Student: The target is a winged helix-turn-helix domain-containing protein: MSTNTKNQTNRILRYLRSGRGITPMSALTRFKCMRLAARIEELRDAGIRIHSRMMNRGGKRFACYSLA

The starting nanobody, numbered sequentially along its chain, is: QVQLQESGGGLVQAGGSLRLSCAASGSIEEVNSEGWYRQAPGKQRELVAAIILEEINIYANSVKGRFTISRDNAANTVYLQMNSLKPEDTAVYYCNVRLRRGGSKVQEYWGQGTQVTVSS

The predicted pose of the binder on its target:
Amino acid sequence: MSTNTKNQTNRILRYLRSGRGITPMSALTRFKCMRLAARIEELRDAGIRIHSRMMNRGGKRFACYSLA
Amino acid sequence: QVQLQESGGGLVQAGGSLRLSCAASGSIEEVNSEGWYRQAPGKQRELVAAIILEEINIYANSVKGRFTISRDNAANTVYLQMNSLKPEDTAVYYCNVRLRRGGSKVQEYWGQGTQVTVSS
Repeated sequence: MSTNTKNQTNRILRYLRSGRGITPMSALTRFKCMRLAARIEELRDAGIRIHSRMMNRGGKRFACYSLA
Repeated sequence: QVQLQESGGGLVQAGGSLRLSCAASGSIEEVNSEGWYRQAPGKQRELVAAIILEEINIYANSVKGRFTISRDNAANTVYLQMNSLKPEDTAVYYCNVRLRRGGSKVQEYWGQGTQVTVSS
């Protein structure tokens, strides 16, 4: 895992630990993260329990992730 | 293959301190997490402290401010400094390492466990 990707994943972890959920759009705008699901998988690999909820907005479905 | 050797457990009075060590043998690449879990009799194993992606330290709420996780890279060893111990900290403590090899499945390694007993 590259240093840049590791930095994104840890920034996302810090964000989730603040009590907020994260979506693909907010990950992109906040952390320049284009592959949120991959970053979430890395956190789950590290043993972080992450709940996912499917959202539907305007006929489009996307995940929202939060700490379990 | 990774092998984990724990040490530093024992019997201590409430208010005392212990330092647990987990020495890893073998090559560790791309570590996802390393840390400590504990299991008291009749309870499920629970996370105590971990270092996530070599940078972020996390702690169970019950140990925040009392326990500190750290790593000595040269010795390939992870430590858990346990201060202000309480009888509720009595458990078997297990070292855990999670890593991904070559983009395949996450592999998880556990030590044998070391007993920590805190008397009142």

Tutor: All structures and effects of sequence changes here are computed predictions, not measurements.

Student: Are the binder substitutions L53I and R98K bad news for binding?

Tutor: Yes, binding is predicted to weaken, so the starting sequence remains the working design. In CDR2, I53 touches target M1, K6, T9 and N10, as leucine does. In CDR3, K98 keeps target A46 but loses arginine's contact with G47 and its hydrogen bond to the D45 backbone. Those losses may outweigh a new bond from binder N32 to the target's E42 backbone, though neither substitution is tested alone.

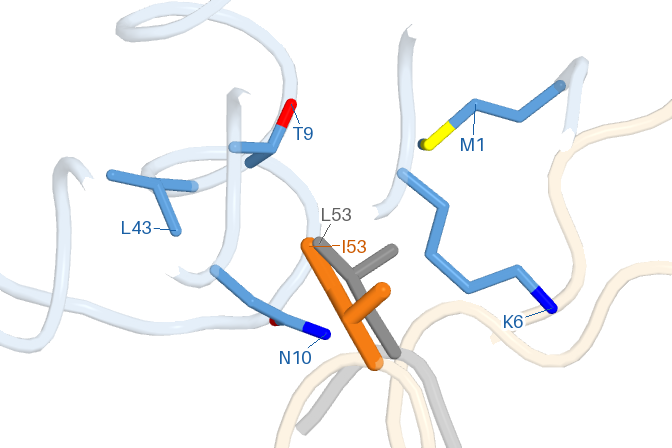
L53I beside target M1, K6, T9 and N10, with the old side chain gray, the new one orange and target residues blue. In every panel, a dashed line is a polar contact in that particular model; a bond that most other predictions lack is treated as absent in the text.

Student: Is the R100K and V106F variant a stronger or weaker binder than the working design?

Tutor: A weaker one in the prediction, so it is dropped. Both sites lie in CDR3. Binder R100 forms salt bridges with target E41 and D45, whereas lysine, despite its matching charge, finds no lasting partner. F106 rests against target D45 as valine does, but its bulk could also contribute.

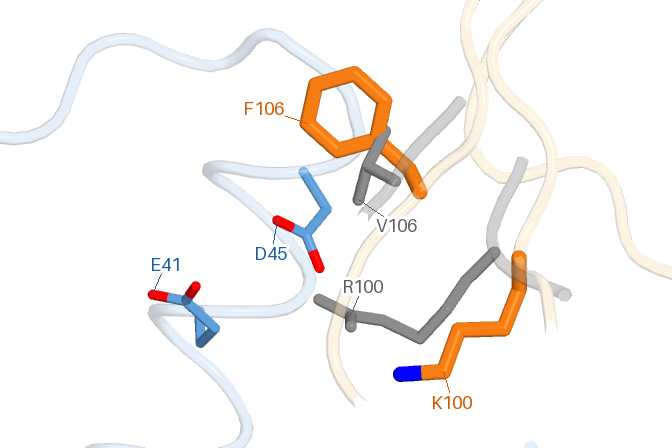
R100K and V106F with target E41 and D45.

Student: After E54D and I56V, does the nanobody bind more or less avidly?

Tutor: More avidly, the model suggests, and both enter the working design. These shorter CDR2 side chains keep their partners: D54 pairs with target K6, and V56 lies against target N10, L13 and R14. The backbone of binder L53 gains a hydrogen bond to target N10, perhaps because the loop can settle closer.

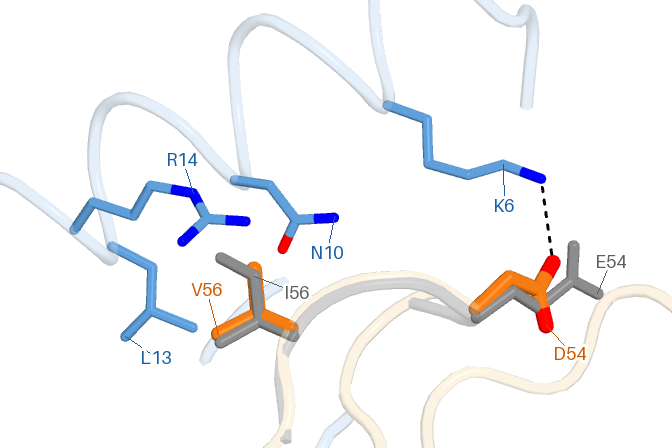
E54D and I56V with target K6, N10, L13 and R14.

Student: What is the effect of R98E on binding?

Tutor: Negative, by a large predicted margin, so R98 stays. Arginine bonds to the target's D45 backbone and touches A46 and G47; with glutamate, the binder cannot be placed reliably. Repulsion from the acidic target D45 is a plausible cause.

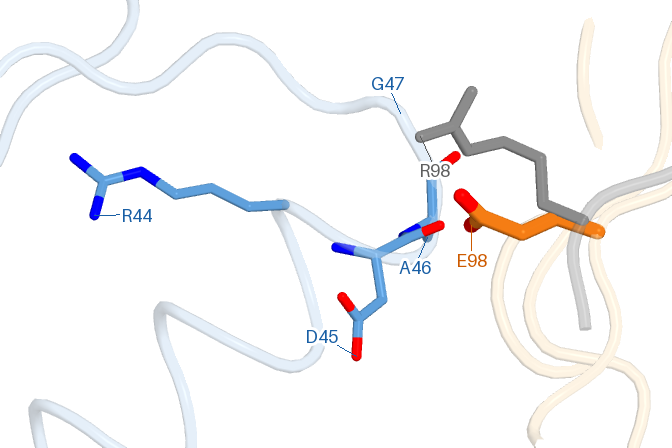
R98E laid onto the earlier design's pose, beside target R44, D45, A46 and G47.

Student: Is N32Y bad news for binding?

Tutor: No, it is predicted to be good news, and it is carried forward. In CDR1, tyrosine keeps asparagine's contacts with target D45 and A46 and also reaches M1 and E42. The ring's broader coverage apparently compensates for binder I52 losing target A46 and binder R100 losing its salt bridges.

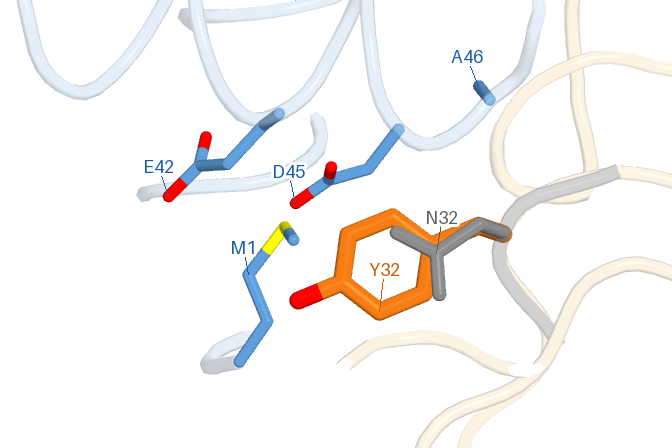
N32Y with target M1, E42, D45 and A46.

Student: Do L53F and N57I make a stronger binder or a weaker one?

Tutor: A stronger one, as modelled, and the working design takes both. F53 retains target M1 and T9 and the backbone hydrogen bond to N10, while trading packing against N10 for E42, L43 and A46. Binder Y32 gives up target E42. Position 57, previously without a stable contact, now grazes target R17, and binder K64 no longer sits near that like charge. The ring's reach is an appealing explanation, but this round cannot divide the credit.

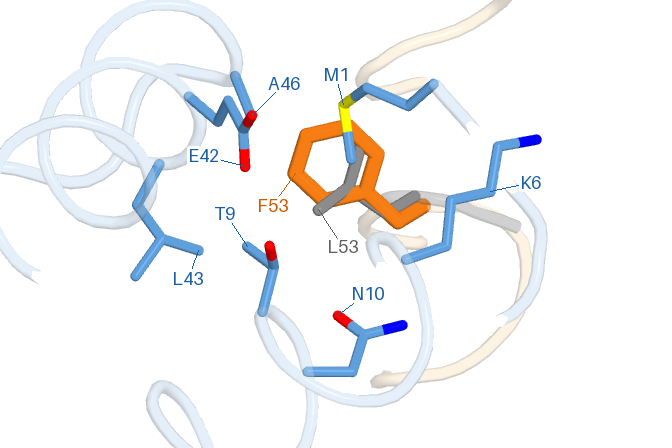
L53F with target M1, T9, N10, E42, L43 and A46.

Student: With E30L and I58V, is binding more or less avid?

Tutor: Less avid, by prediction, so neither is kept. In CDR1, E30 lies against target M1 and hydrogen-bonds to its backbone; leucine's side chain cannot form that bond and only brushes M1. In CDR2, V58 still meets target R17, and binder F53 picks up target K6. The missing bond may matter most, although the smaller valine could share the blame.

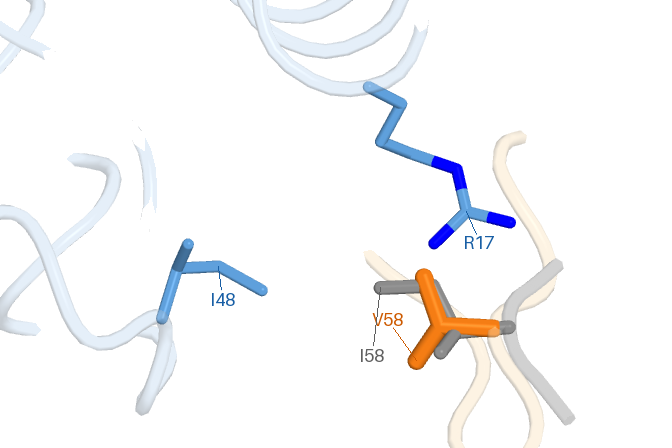
I58V with target R17 and I48.

Student: How does V106K affect binding?

Tutor: Negatively, with a large computed loss, so valine stays. V106 rests on target D45. Lysine might seem a natural partner for that acid, yet it holds no consistent contact. Losing the valine's packing may be the cost, even though binder F53 gains contact with target N10.

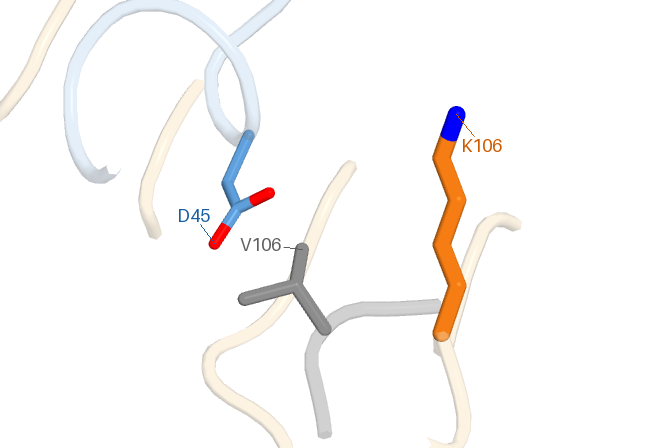
V106K with target D45.

Student: Do S33V and E55D spell bad news for binding?

Tutor: Yes, very bad news in the prediction, and both are discarded. In CDR1, S33 touches target A46 and hydrogen-bonds to its backbone, while E55 in CDR2 forms a salt bridge with target R14. The variant has no dependable bound arrangement. Valine lacks serine's hydroxyl and aspartate has less reach than glutamate, so either could be responsible.

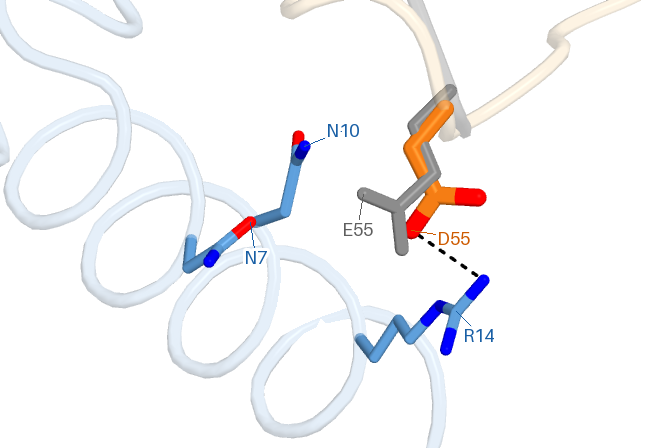
E55D with target N7, N10 and R14.

Student: Which better describes the F53K and I58R variant, stronger or weaker?

Tutor: Far weaker, as computed, leaving the working design unchanged. No trustworthy complex emerges, so I can only reason from the old contacts. Lysine would put a charge where the ring meets target M1, L43 and A46, and arginine would replace an isoleucine lying against the positively charged target R17.

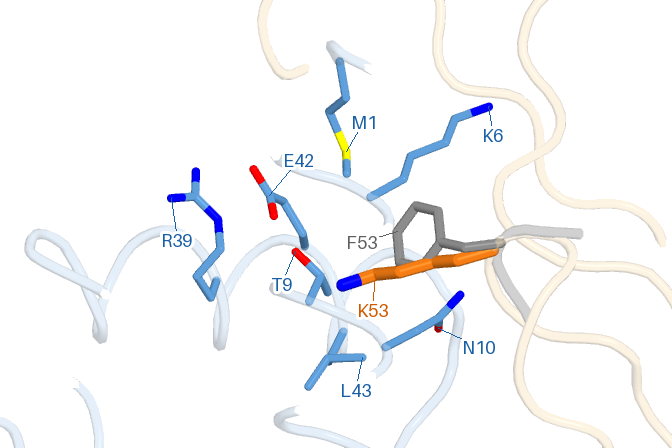
F53K laid onto the earlier design's pose, among target M1, K6, T9, N10, E42 and L43.

Student: After R101P, does the nanobody bind more or less avidly?

Tutor: Apparently neither; predicted binding is about the same, and the working design keeps R101. Neither residue at this CDR3 position engages the target persistently, which may explain why even proline is tolerated. Binder Y32 regains target E42 without evident benefit.

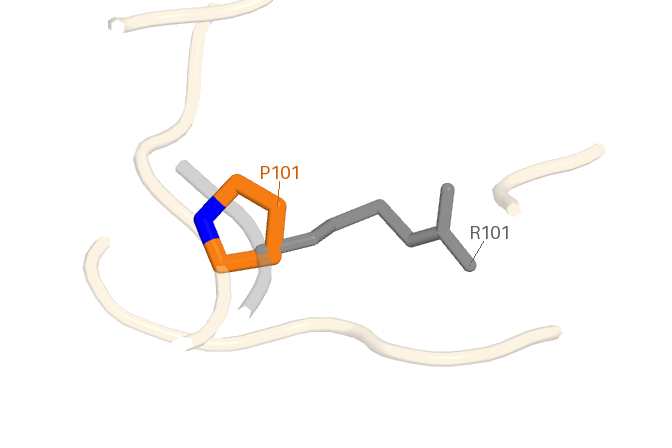
R101P, with no target residue close enough to be drawn.

Student: What is the effect of S33Y with V106R?

Tutor: Negative, and heavily so in the model, so neither is adopted. The variant's placement is too uncertain to read contacts from. Tyrosine may crowd target A46 where serine makes its hydrogen bond, and arginine may disrupt valine's packing on target D45, as lysine does.

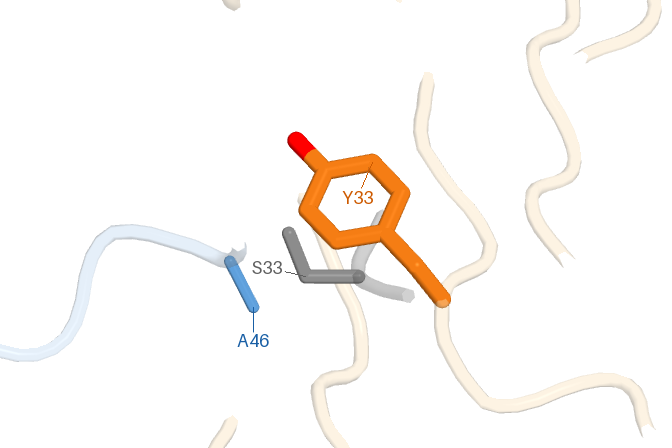
S33Y with target A46.

Student: Is R98E bad news when made in the current working design?

Tutor: Yes, predicted binding again falls sharply, and arginine is retained. Here R98 touches target A46 and G47 without its earlier hydrogen bond, yet glutamate still yields no reliable complex. That suggests a problem beyond the bond, probably negative charge near target D45.

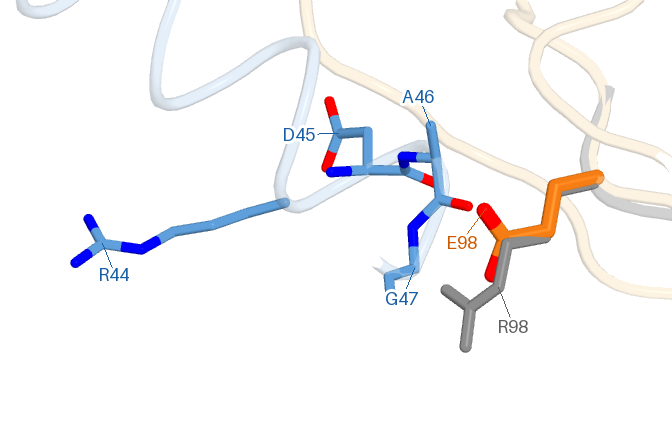
R98E laid onto the working design's pose, near target R44, D45, A46 and G47.

Student: Does S104G give a stronger binder or a weaker one?

Tutor: Neither; it is expected to bind about equally, and S104 stays. This CDR3 position has no regular target partner as serine or glycine, so there seems little to lose by removing the side chain.

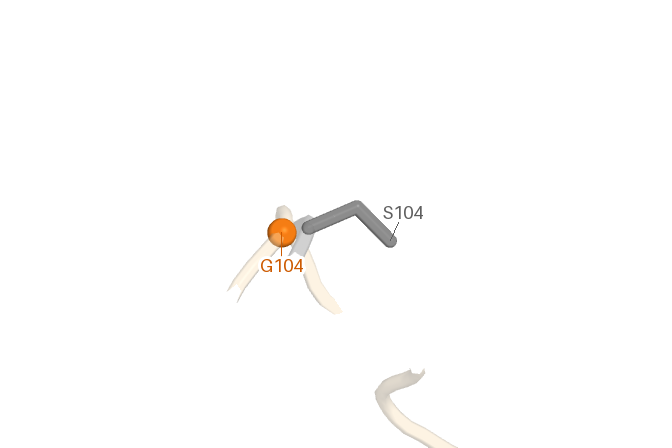
S104G, with no target residue near enough to be shown.

Student: After F53Y, is the target bound more or less avidly?

Tutor: Much less avidly, the prediction says, so phenylalanine remains. Its ring sits among target M1, T9, E42, L43 and A46, whereas the tyrosine variant cannot be positioned with confidence. The only addition is a hydroxyl, which may lack room or a hydrogen-bonding partner there.

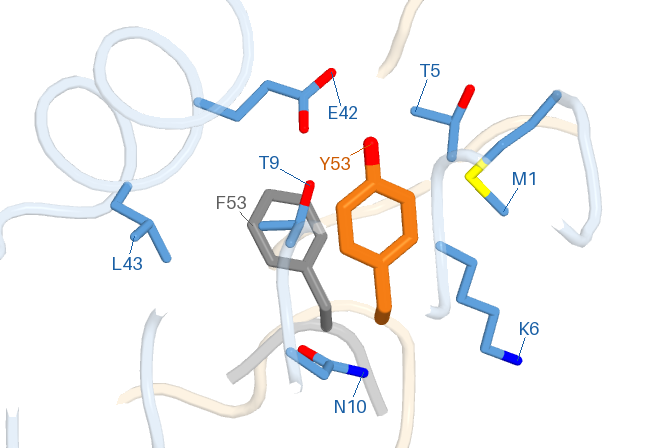
F53Y with target M1, T9, N10, E42 and L43.

Student: What effect do S33K and I52V have?

Tutor: Negative, with a steep predicted drop, and both are set aside. The model settles on no convincing complex. Lysine replaces the small serine bonded to target A46, while valine trims the CDR2 side chain touching target L13 and I48. Crowding or lost hydrophobic packing could each contribute.

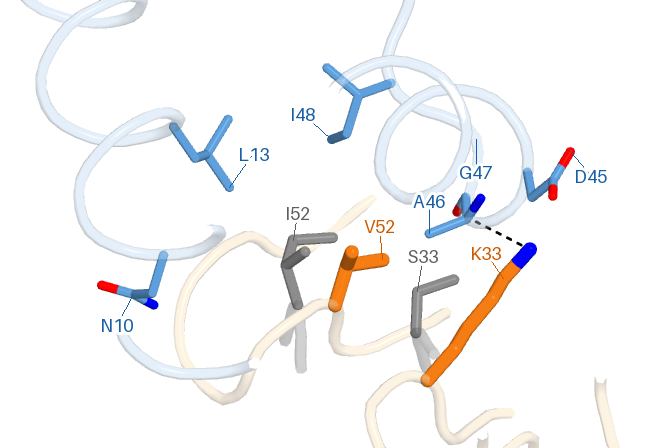
S33K and I52V with target L13, D45, A46 and I48.

Student: Is Y32M bad news for binding?

Tutor: Yes, modelled binding is weaker, so tyrosine stays. Methionine keeps target D45 and A46 but exchanges M1 for E42, and binder R100 recovers its salt bridge with target D45. The ring's contact with target M1 may be worth more than those gains.

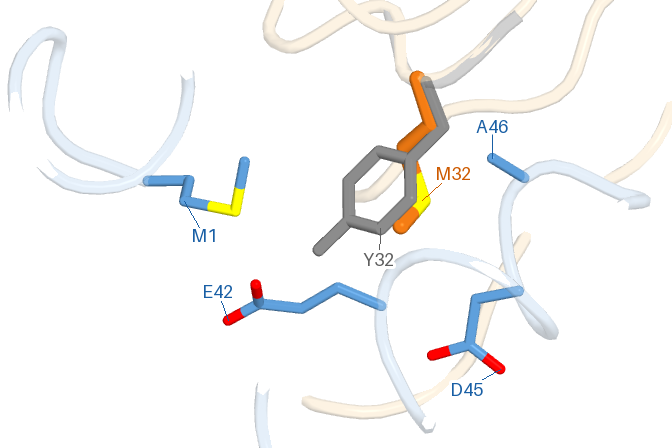
Y32M with target M1, E42, D45 and A46.

Student: Which design comes out best overall?

Tutor: The one carrying N32Y, L53F, E54D, I56V and N57I, which is predicted to bind far better than the start: QVQLQESGGGLVQAGGSLRLSCAASGSIEEVYSEGWYRQAPGKQRELVAAIIFDEVIIYANSVKGRFTISRDNAANTVYLQMNSLKPEDTAVYYCNVRLRRGGSKVQEYWGQGTQVTVSS

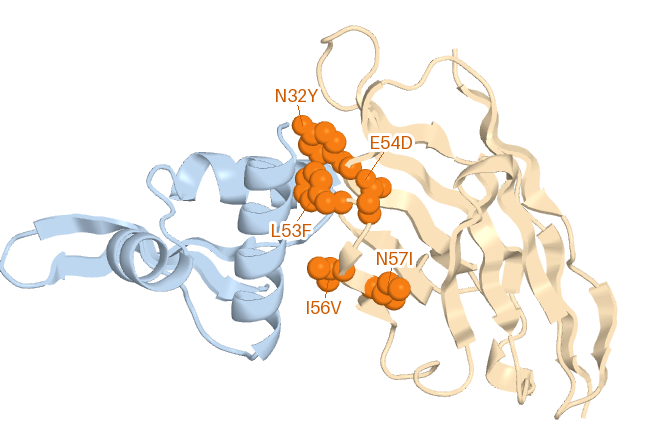
The final complex, with the target pale blue, the binder pale orange and side chains that differ from the start as orange spheres.

Student: What does this target want from a binder?

Tutor: The predictions favor aromatic rings at binder positions 32 and 53: tyrosine across target M1, D45 and A46, and phenylalanine reaching L43 and its neighbors. Elsewhere in CDR2, they favor acidic D54 and E55 facing target K6 and R14, with aliphatic I52, V56 and I58 covering target L13, I48, N10 and R17. They also favor keeping binder E30 and the small S33 for hydrogen bonds to the target backbone, R98 against target A46 and G47, and V106 against target D45.

The clearest things to avoid in the binder are an acid at 98, tyrosine at 53 and lysine at 106. Every replacement of S33 also fares far worse, though always alongside another substitution. Positions 101 and 104 tolerate the changes tried, and the salt bridges of binder R100 appear dispensable once Y32 is present.